# Substitutions in a minibinder against the methyltransferase RsmD

The target was bacterial 16S rRNA (guanine(966)-N(2))-methyltransferase RsmD, with the sequence: MRVIGGSARGRQLKAKLPPSVRPTTDFAREAIFSMLESRGGLADLVVADLCCGSGAMGIEAMSRGARKVYFIDADPACLAAVRTNLEPLRLEGEALYVRATLPIWSPPGDLDLVLADPPYGPLDVASVLRGVRAERVVVENDRHVDAPSGWLVTKTKRYGTTLVTMLEPAPEQDA

The starting design was a minibinder of 76 residues: MRVREIDPSDGPPVEITFERNGRTYHIYYAIDPDGNLRIKAVYSDSSPPVELSDEEFLEVLRRAGLLDAYLRDLRR

Backbone model:
């Protein structure tokens, strides 16, 4: 697995992952970040990488100039892998490692971007986004995402077996 | 090191760690039954533990995005 763009382009992410963690494909990650670059890019953003696994998504954001990335996972082995992957890259952004089981994580403040690849089962996107304040959410999964209350789906695109859904806060309505 | 008594009615703690200036900082917080974020512990990984100055403590919370939550907690 490699960093695709930004200051760490071409660098390998070598840390071993727990067997239960599925790696994100380079193709899906390239597609997601191409969409994000066309919408203003990653520079100076505050990003959360939910269920981060190897951290490939959040690391890509840091390589592209994100100012701060919260890497969130319930498995401390995943967070250790992110730390191992980041150390040799010497990226300027700030990495914060959050051990939490979704949906319990309440974000500490407003976010610019949430990148989510939650494991599938009974946990739905509405419960993952409960209490989340962000300008944009990208969900990478294998199934259709209905917009939770307060959110609008602004783009859905399939890349092989991966479905990428972009959400933004719904506009406020005048009474 | 700053530590607060654990309230058993709070949800499970969340740990944030990050590195700054050659230190690893650890912050534990929990969500109380009303949904409020409560700071439970803040420390660095020194041995023996060194008490954080007020300035360093607040800066650590600020970096983690927890300063506003802490200040709201103090007002209670």
């Amino acid at each position: 697995m490699r960093v695709i763009g930004g200051s760490a382009r071409g660098r390998q992410l070598k840390a071993k992952l727990p067997p239960s963690v599925r790696p994100t494909t380079d193709f899906a990650r390239e597609a997601i970040f191409s969409m994000l670059e066309s919408r203003g890019g990653l520079a100076d953003l505050v990003v959360a990488d939910l269920c981060c696994g190897s951290g490939a998504m959040g690391i890509e954001a840091m390589s592209r100039g994100a100012r701060k990335v919260y890497f969130i996972d319930a498995d401390p082995a995943c967070l250790a892998a992110v730390r191992t992957n980041l150390e040799p890259l010497r990226l300027e952004g700030e990495a914060l490692y959050v051990r939490a089981t979704l949906p319990i994580w309440s974000p500490p403040g407003d976010l610019d971007l949430v990148l989510a690849d939650p494991p599938y089962g009974p946990l739905d996107v509405a419960s993952v986004l409960r209490g989340v304040r962000a300008e944009r959410v990208v969900v990478e999964n294998d199934r259709h995402v209905d917009a939770p209350s307060g959110w609008l789906v602004t783009k859905t695109k399939r890349y092989g077996t991966t479905l990428v859904t972009m959400l933004e806060p719904a506009p406020e309505q005048d009474a | 090191m700053r530590v607060r008594e654990i309230d058993p009615s709070d949800g499970p703690p969340v740990e944030i760690t990050f590195e700054r200036n050659g230190r690893t900082y650890h912050i534990y917080y929990a969500i109380d039954p009303d949904g409020n974020l409560r700071i439970k512990a803040v420390y660095s990984d020194s041995s023996p533990p060194v008490e954080l100055s007020d300035e360093e403590f607040l800066e650590v919370l600020r970096r983690a995005g927890l300063l506003d939550a802490y200040l709201r907690d103090l007002r209670r």

The site lay along a strand of the target, E94 to A100, together with nearby K68 and Y70, the helical residue R83 and the loop from I104 to D110. The binder's second strand paired with that strand through backbone hydrogen bonds from E15 to target R99 and from T17 to target Y97, while binder V14, I16 and F18 covered target A100, V98 and L96. The binder's third strand met the target loop at S106, and the end of its first helix reached target K68, Y70 and E94.

All structures and binding outcomes described here were computed, not measured, and only experiments could confirm these predictions. Each step was made from, and compared with, the best design so far, called the reference.

Step 1. The pair T17V, in the binder's second strand, and A64Y, at the end of its first helix, was strongly disfavored by the calculation. In the starting design, T17 had made a hydrogen bond to target R83 in addition to its strand pairing, and the backbone of A64 had bonded to target Y70. The variant could not be placed reliably on the target, so its contacts were unknown. Valine lacks the threonine hydroxyl and tyrosine needs far more room than alanine, so either change could have been responsible. Neither was kept.

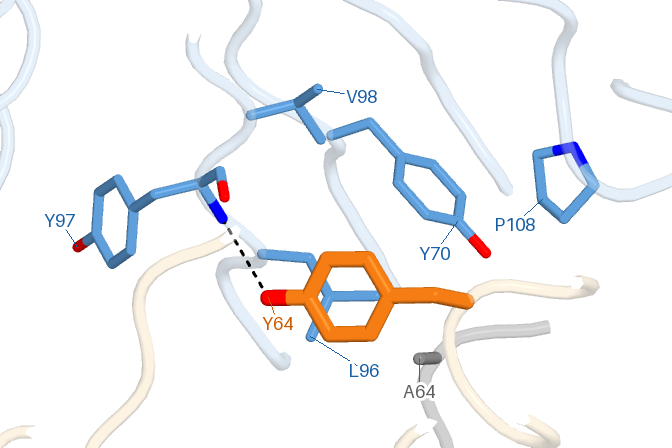
Binder substitution A64Y, with the old side chain in gray, the new one in orange, and target Y70, L96, Y97, V98 and P108 in blue. The close-ups each come from a single predicted structure, whose polar contacts are dashed; the text follows the consensus of the predictions, so the two can differ.

Step 2. E15I and F18V, both in the second strand, were together predicted to be highly deleterious. E15 had paired with the backbone of target R99 and F18 had rested on target L96, but no dependable complex emerged for the variant. Both new residues generally suit strands, so the loss more plausibly came from shrinking the hydrophobic side chain at position 18 or removing a negative charge near target R99. The starting design remained the reference.

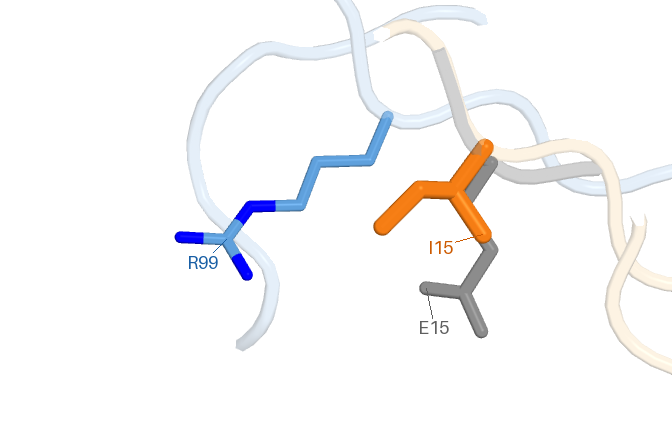
Binder substitution E15I beside target R99.

Step 3. T17P in the second strand combined with R63A in the first helix was strongly disfavored by the calculation, and both were discarded. R63 had lain against target E94 and formed a salt bridge with it, while its backbone bonded to target K68. The variant's binding geometry was uncertain. Alanine cannot form that salt bridge, and proline, having no amide hydrogen, would be expected to disturb the pairing with target Y97. This step alone could not apportion the loss.

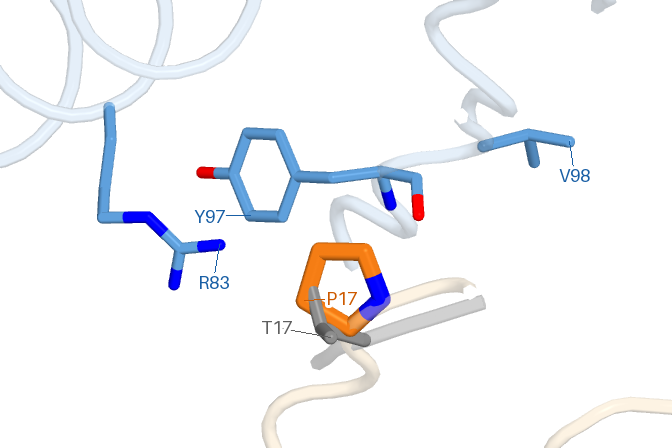
Binder substitution T17P, with the variant superimposed on the earlier design's pose, near target R83, Y97 and V98.

Step 4. L37Y, in the fourth strand, was predicted to be neutral. The leucine had only grazed target S106, whereas the tyrosine lay against it and formed hydrogen bonds to the backbone of target S106 and P107. These additions brought no evident gain, perhaps because polar groups must give up bonds to water in order to bond to each other. The reference kept L37.

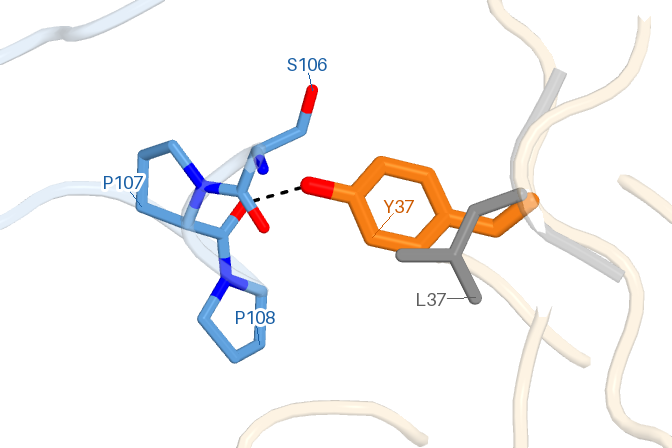
Binder substitution L37Y with target S106, P107 and P108.

Step 5. V14M, in the second strand, was disfavored by the calculation. Valine had contacted target A100, and methionine kept that contact while extending to target W105 and S106. The wider reach did not explain the result. One possibility was that a flexible side chain supported the strand less well than compact, β-branched valine, which was retained.

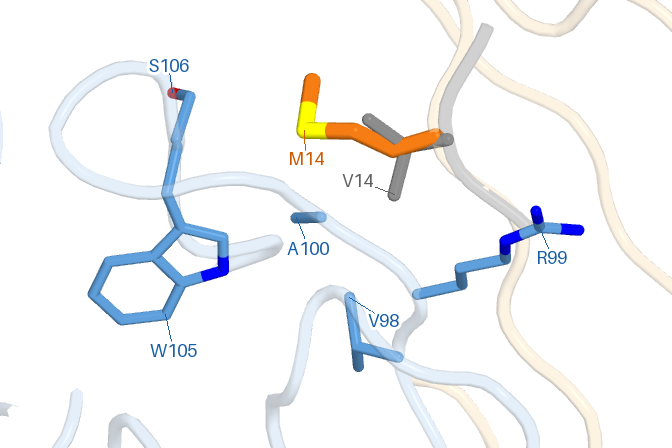
Binder substitution V14M among target V98, R99, A100, W105 and S106.

Step 6. The combination of I16L in the second strand and R63Y in the first helix was predicted to be beneficial. Like the isoleucine before it, L16 touched target L96 and V98, and it also reached target Y70. Y63 gave up the salt bridge but stayed against target E94, kept the backbone bond to target K68 and added contact with target L96. Both substitutions thus extended the cover over a largely hydrophobic patch, although neither could yet be credited separately. This variant became the reference.

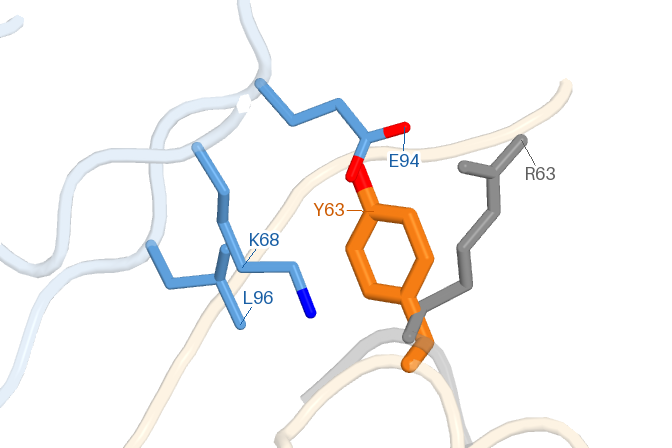
Binder substitution R63Y with target K68, E94 and L96.

Step 7. P12E, in the loop before the second strand, and Y63A, in the first helix, were jointly predicted to be highly deleterious. E12 still lay against target I104, as the proline had, but A63 retained only the backbone bond to target K68. Elsewhere, binder R20 gained a salt bridge with target E94, and binder Y29 lost its hydrogen bond to the backbone of target S106. The cost could have come from placing a flexible, charged residue beside nonpolar I104, from losing the tyrosine's packing, or from both. The reference was unchanged.

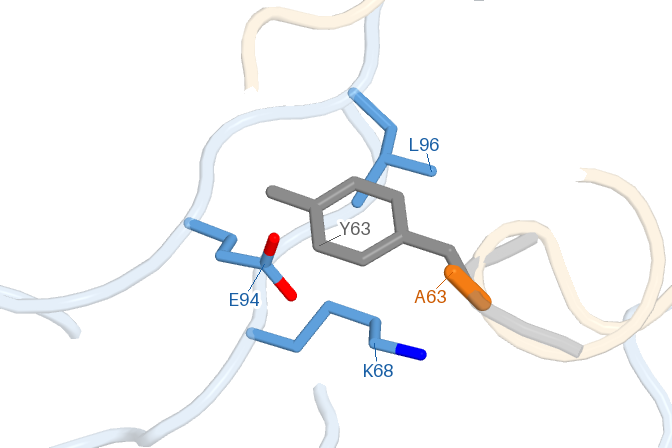
Binder substitution Y63A facing target K68, E94 and L96.

Step 8. On its own, F18H in the second strand was strongly disfavored and was not carried forward. Histidine contacted target L96 just as phenylalanine had, so the difference probably lay in the character of the contact. The smaller, more polar imidazole ring is a poorer partner for leucine, and burying its nitrogens without hydrogen bonds is costly.

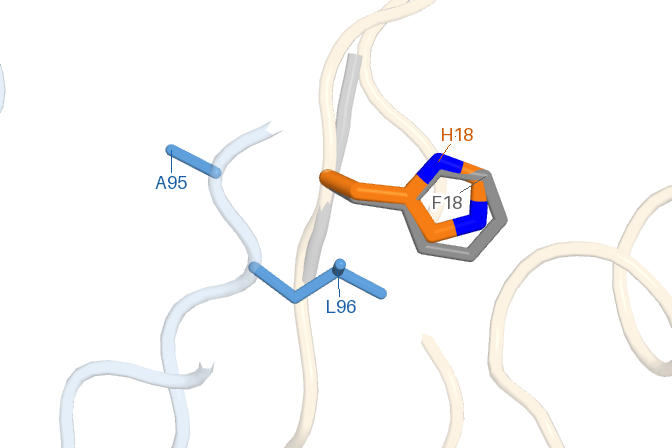
Binder substitution F18H next to target A95 and L96.

Step 9. A64L, at the end of the first helix, was predicted to be highly deleterious. Alanine had sat close enough to target Y70 to form a backbone hydrogen bond, and with leucine the calculation found no convincing arrangement of the two proteins. Because this was a single substitution, it suggested that the close approach of the helix left little room for a larger side chain, which would also fit step 1. A64 stayed in the reference.

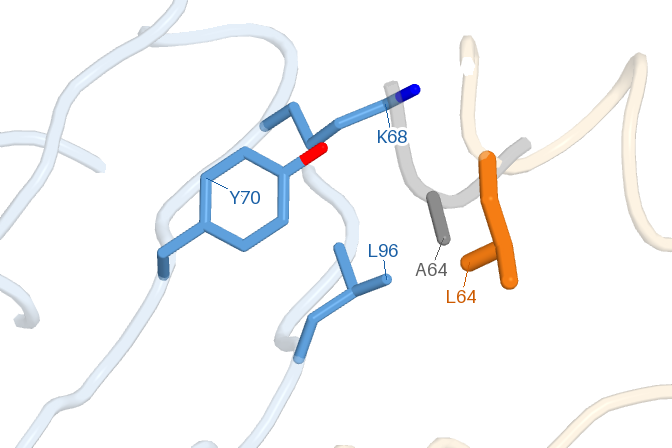
Binder substitution A64L near target K68, Y70 and L96.

Step 10. F18I in the second strand together with I31R in the third gave a variant that the calculation strongly disfavored. I18 remained on target L96, but R31 made only glancing contact with target S106, P107 and G131, where I31 had packed against S106. The hydrogen bond from binder T17 to target R83 also disappeared. Loss of the phenyl ring would be consistent with steps 2 and 8, but exchanging a nonpolar contact for a loosely held charge at position 31 could have mattered as much. Both substitutions were dropped.

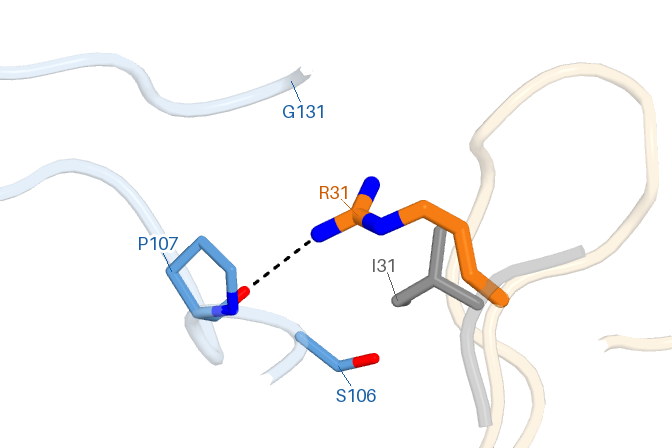
Binder substitution I31R with target S106, P107 and G131.

Step 11. L16I, which restored the original residue in the second strand, was favored by the calculation. Isoleucine kept the contacts with target L96 and V98 and gave up the one with Y70. In the third strand, binder Y29 gained contact with target W105, and binder I31 with target I104 and W105, while T17 lost its bond to target R83. The β-branched residue may have suited the strand better and let the sheet settle against the target loop. This variant became the reference. It differed from the start only by R63Y, which pointed to that substitution as the source of the gain in step 6.

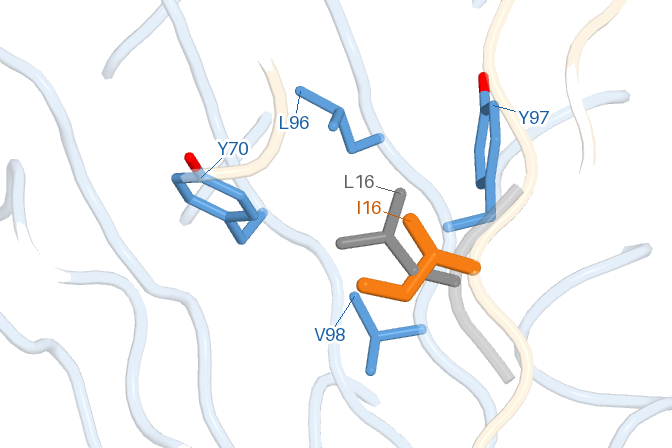
Binder substitution L16I with target Y70, L96, Y97 and V98.

Step 12. Made together, Y29I in the third strand and A64I in the first helix were predicted to be highly deleterious. Y29 had lain against target W105 and S106 and bonded to the S106 backbone, whereas I29 had no persistent contact. I64 kept the backbone bond to target Y70 and touched target L96, but neighboring binder G65 lost its own bond to Y70, and binder I31 parted from target I104 and W105. A new salt bridge from binder E15 to target R99 and contact between binder L66 and target P108 did not compensate. Both the missing tyrosine and the added bulk at position 64 were plausible causes, and neither change was kept.

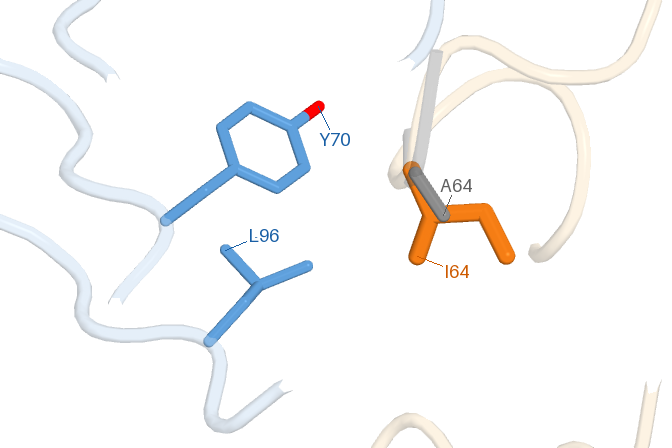
Binder substitution A64I beside target Y70 and L96.

Step 13. Y63A, now made alone in the first helix, was predicted to be neutral. In the reference, the tyrosine had contacted target K68, E94 and L96 and formed a hydrogen bond to E94. Alanine preserved only the backbone bond to K68, and binder R20 came close to that similarly charged lysine. The contacts did not explain why so little changed. The result suggested that R63Y had helped partly by removing arginine, and it cast suspicion on T17P in step 3 and P12E in step 7, although those steps had different references. Y63 was retained.

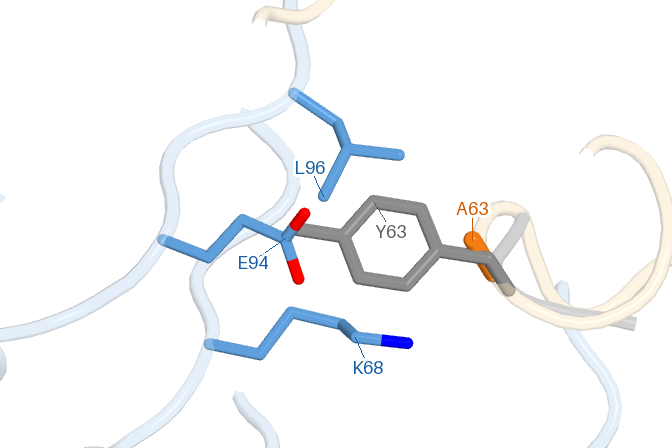
Binder substitution Y63A shown with target K68, E94 and L96.

Step 14. T17Y in the second strand was neither favored nor disfavored by the calculation. The backbone pairing with target Y97 persisted and the new ring packed against that residue, while binder V14 lost a contact with target W105. Position 17 therefore appeared to contribute mainly through its backbone, with room for a larger side chain. The reference kept threonine.

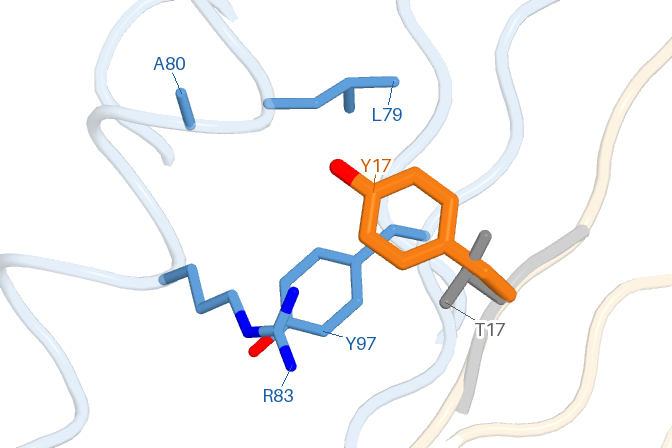
Binder substitution T17Y near target L79, A80, R83 and Y97.

Step 15. P13Q, in the loop before the second strand, combined with A64M in the first helix was strongly disfavored. P13 had only brushed target R99, and A64 had supplied its backbone bond to target Y70. No reliable complex was obtained from which to read new contacts. The outcome matched every other enlargement of A64, although a more flexible loop after the loss of proline could also have contributed. Neither substitution was adopted.

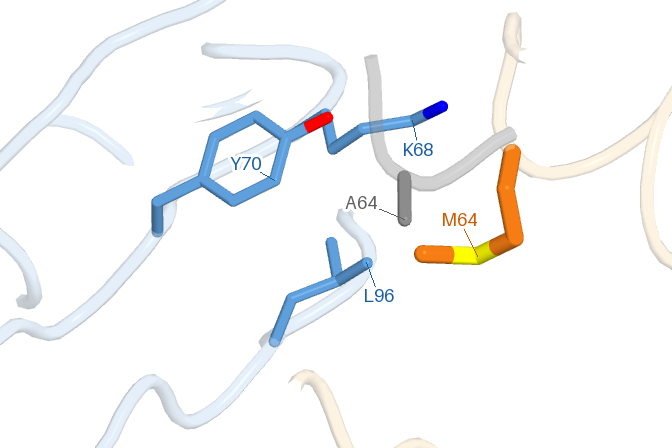
Binder substitution A64M with target K68, Y70 and L96.

The best design was the reference from step 11, which carried R63Y alone and was strongly favored over the start by the calculation. Its interface was predicted with confidence, and its sequence was: MRVREIDPSDGPPVEITFERNGRTYHIYYAIDPDGNLRIKAVYSDSSPPVELSDEEFLEVLRYAGLLDAYLRDLRR

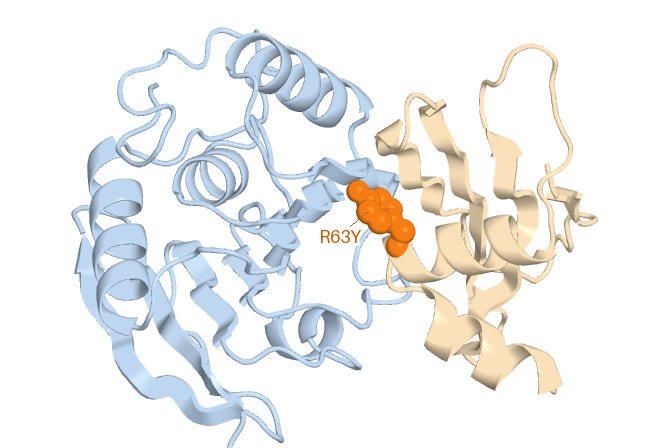
The final complex, with the target in pale blue, the binder in pale orange and the side chain introduced by R63Y as orange spheres.

Overall, the predictions favored a binder that paired its backbone with target R99 and Y97 through positions 15 and 17 and laid nonpolar side chains over target A100, V98 and L96. The preferred residues were β-branched V14 and I16 and aromatic F18, since methionine at 14, leucine at 16 and histidine at 18 each fared worse in a direct comparison. Position 17 accepted threonine or tyrosine, whereas proline was a likely liability. Binder P12, Y29 and I31 covered target I104 to S106. Variants with a charge at 12 or 31, or without the tyrosine at 29, were disfavored, although each carried a second substitution.

At the end of the first helix, the predictions favored a close backbone approach, with position 63 bonding to target K68, A64 and G65 to target Y70, and G65 also to target G109. Tyrosine was preferred to arginine at 63, and alanine did about as well as tyrosine, so the salt bridge to target E94 appeared dispensable. Position 64 was best left small, because every variant with a larger residue there was predicted to be highly deleterious. Extra contacts, such as those made by tyrosine at 17 or 37, were not in themselves enough to improve predicted binding.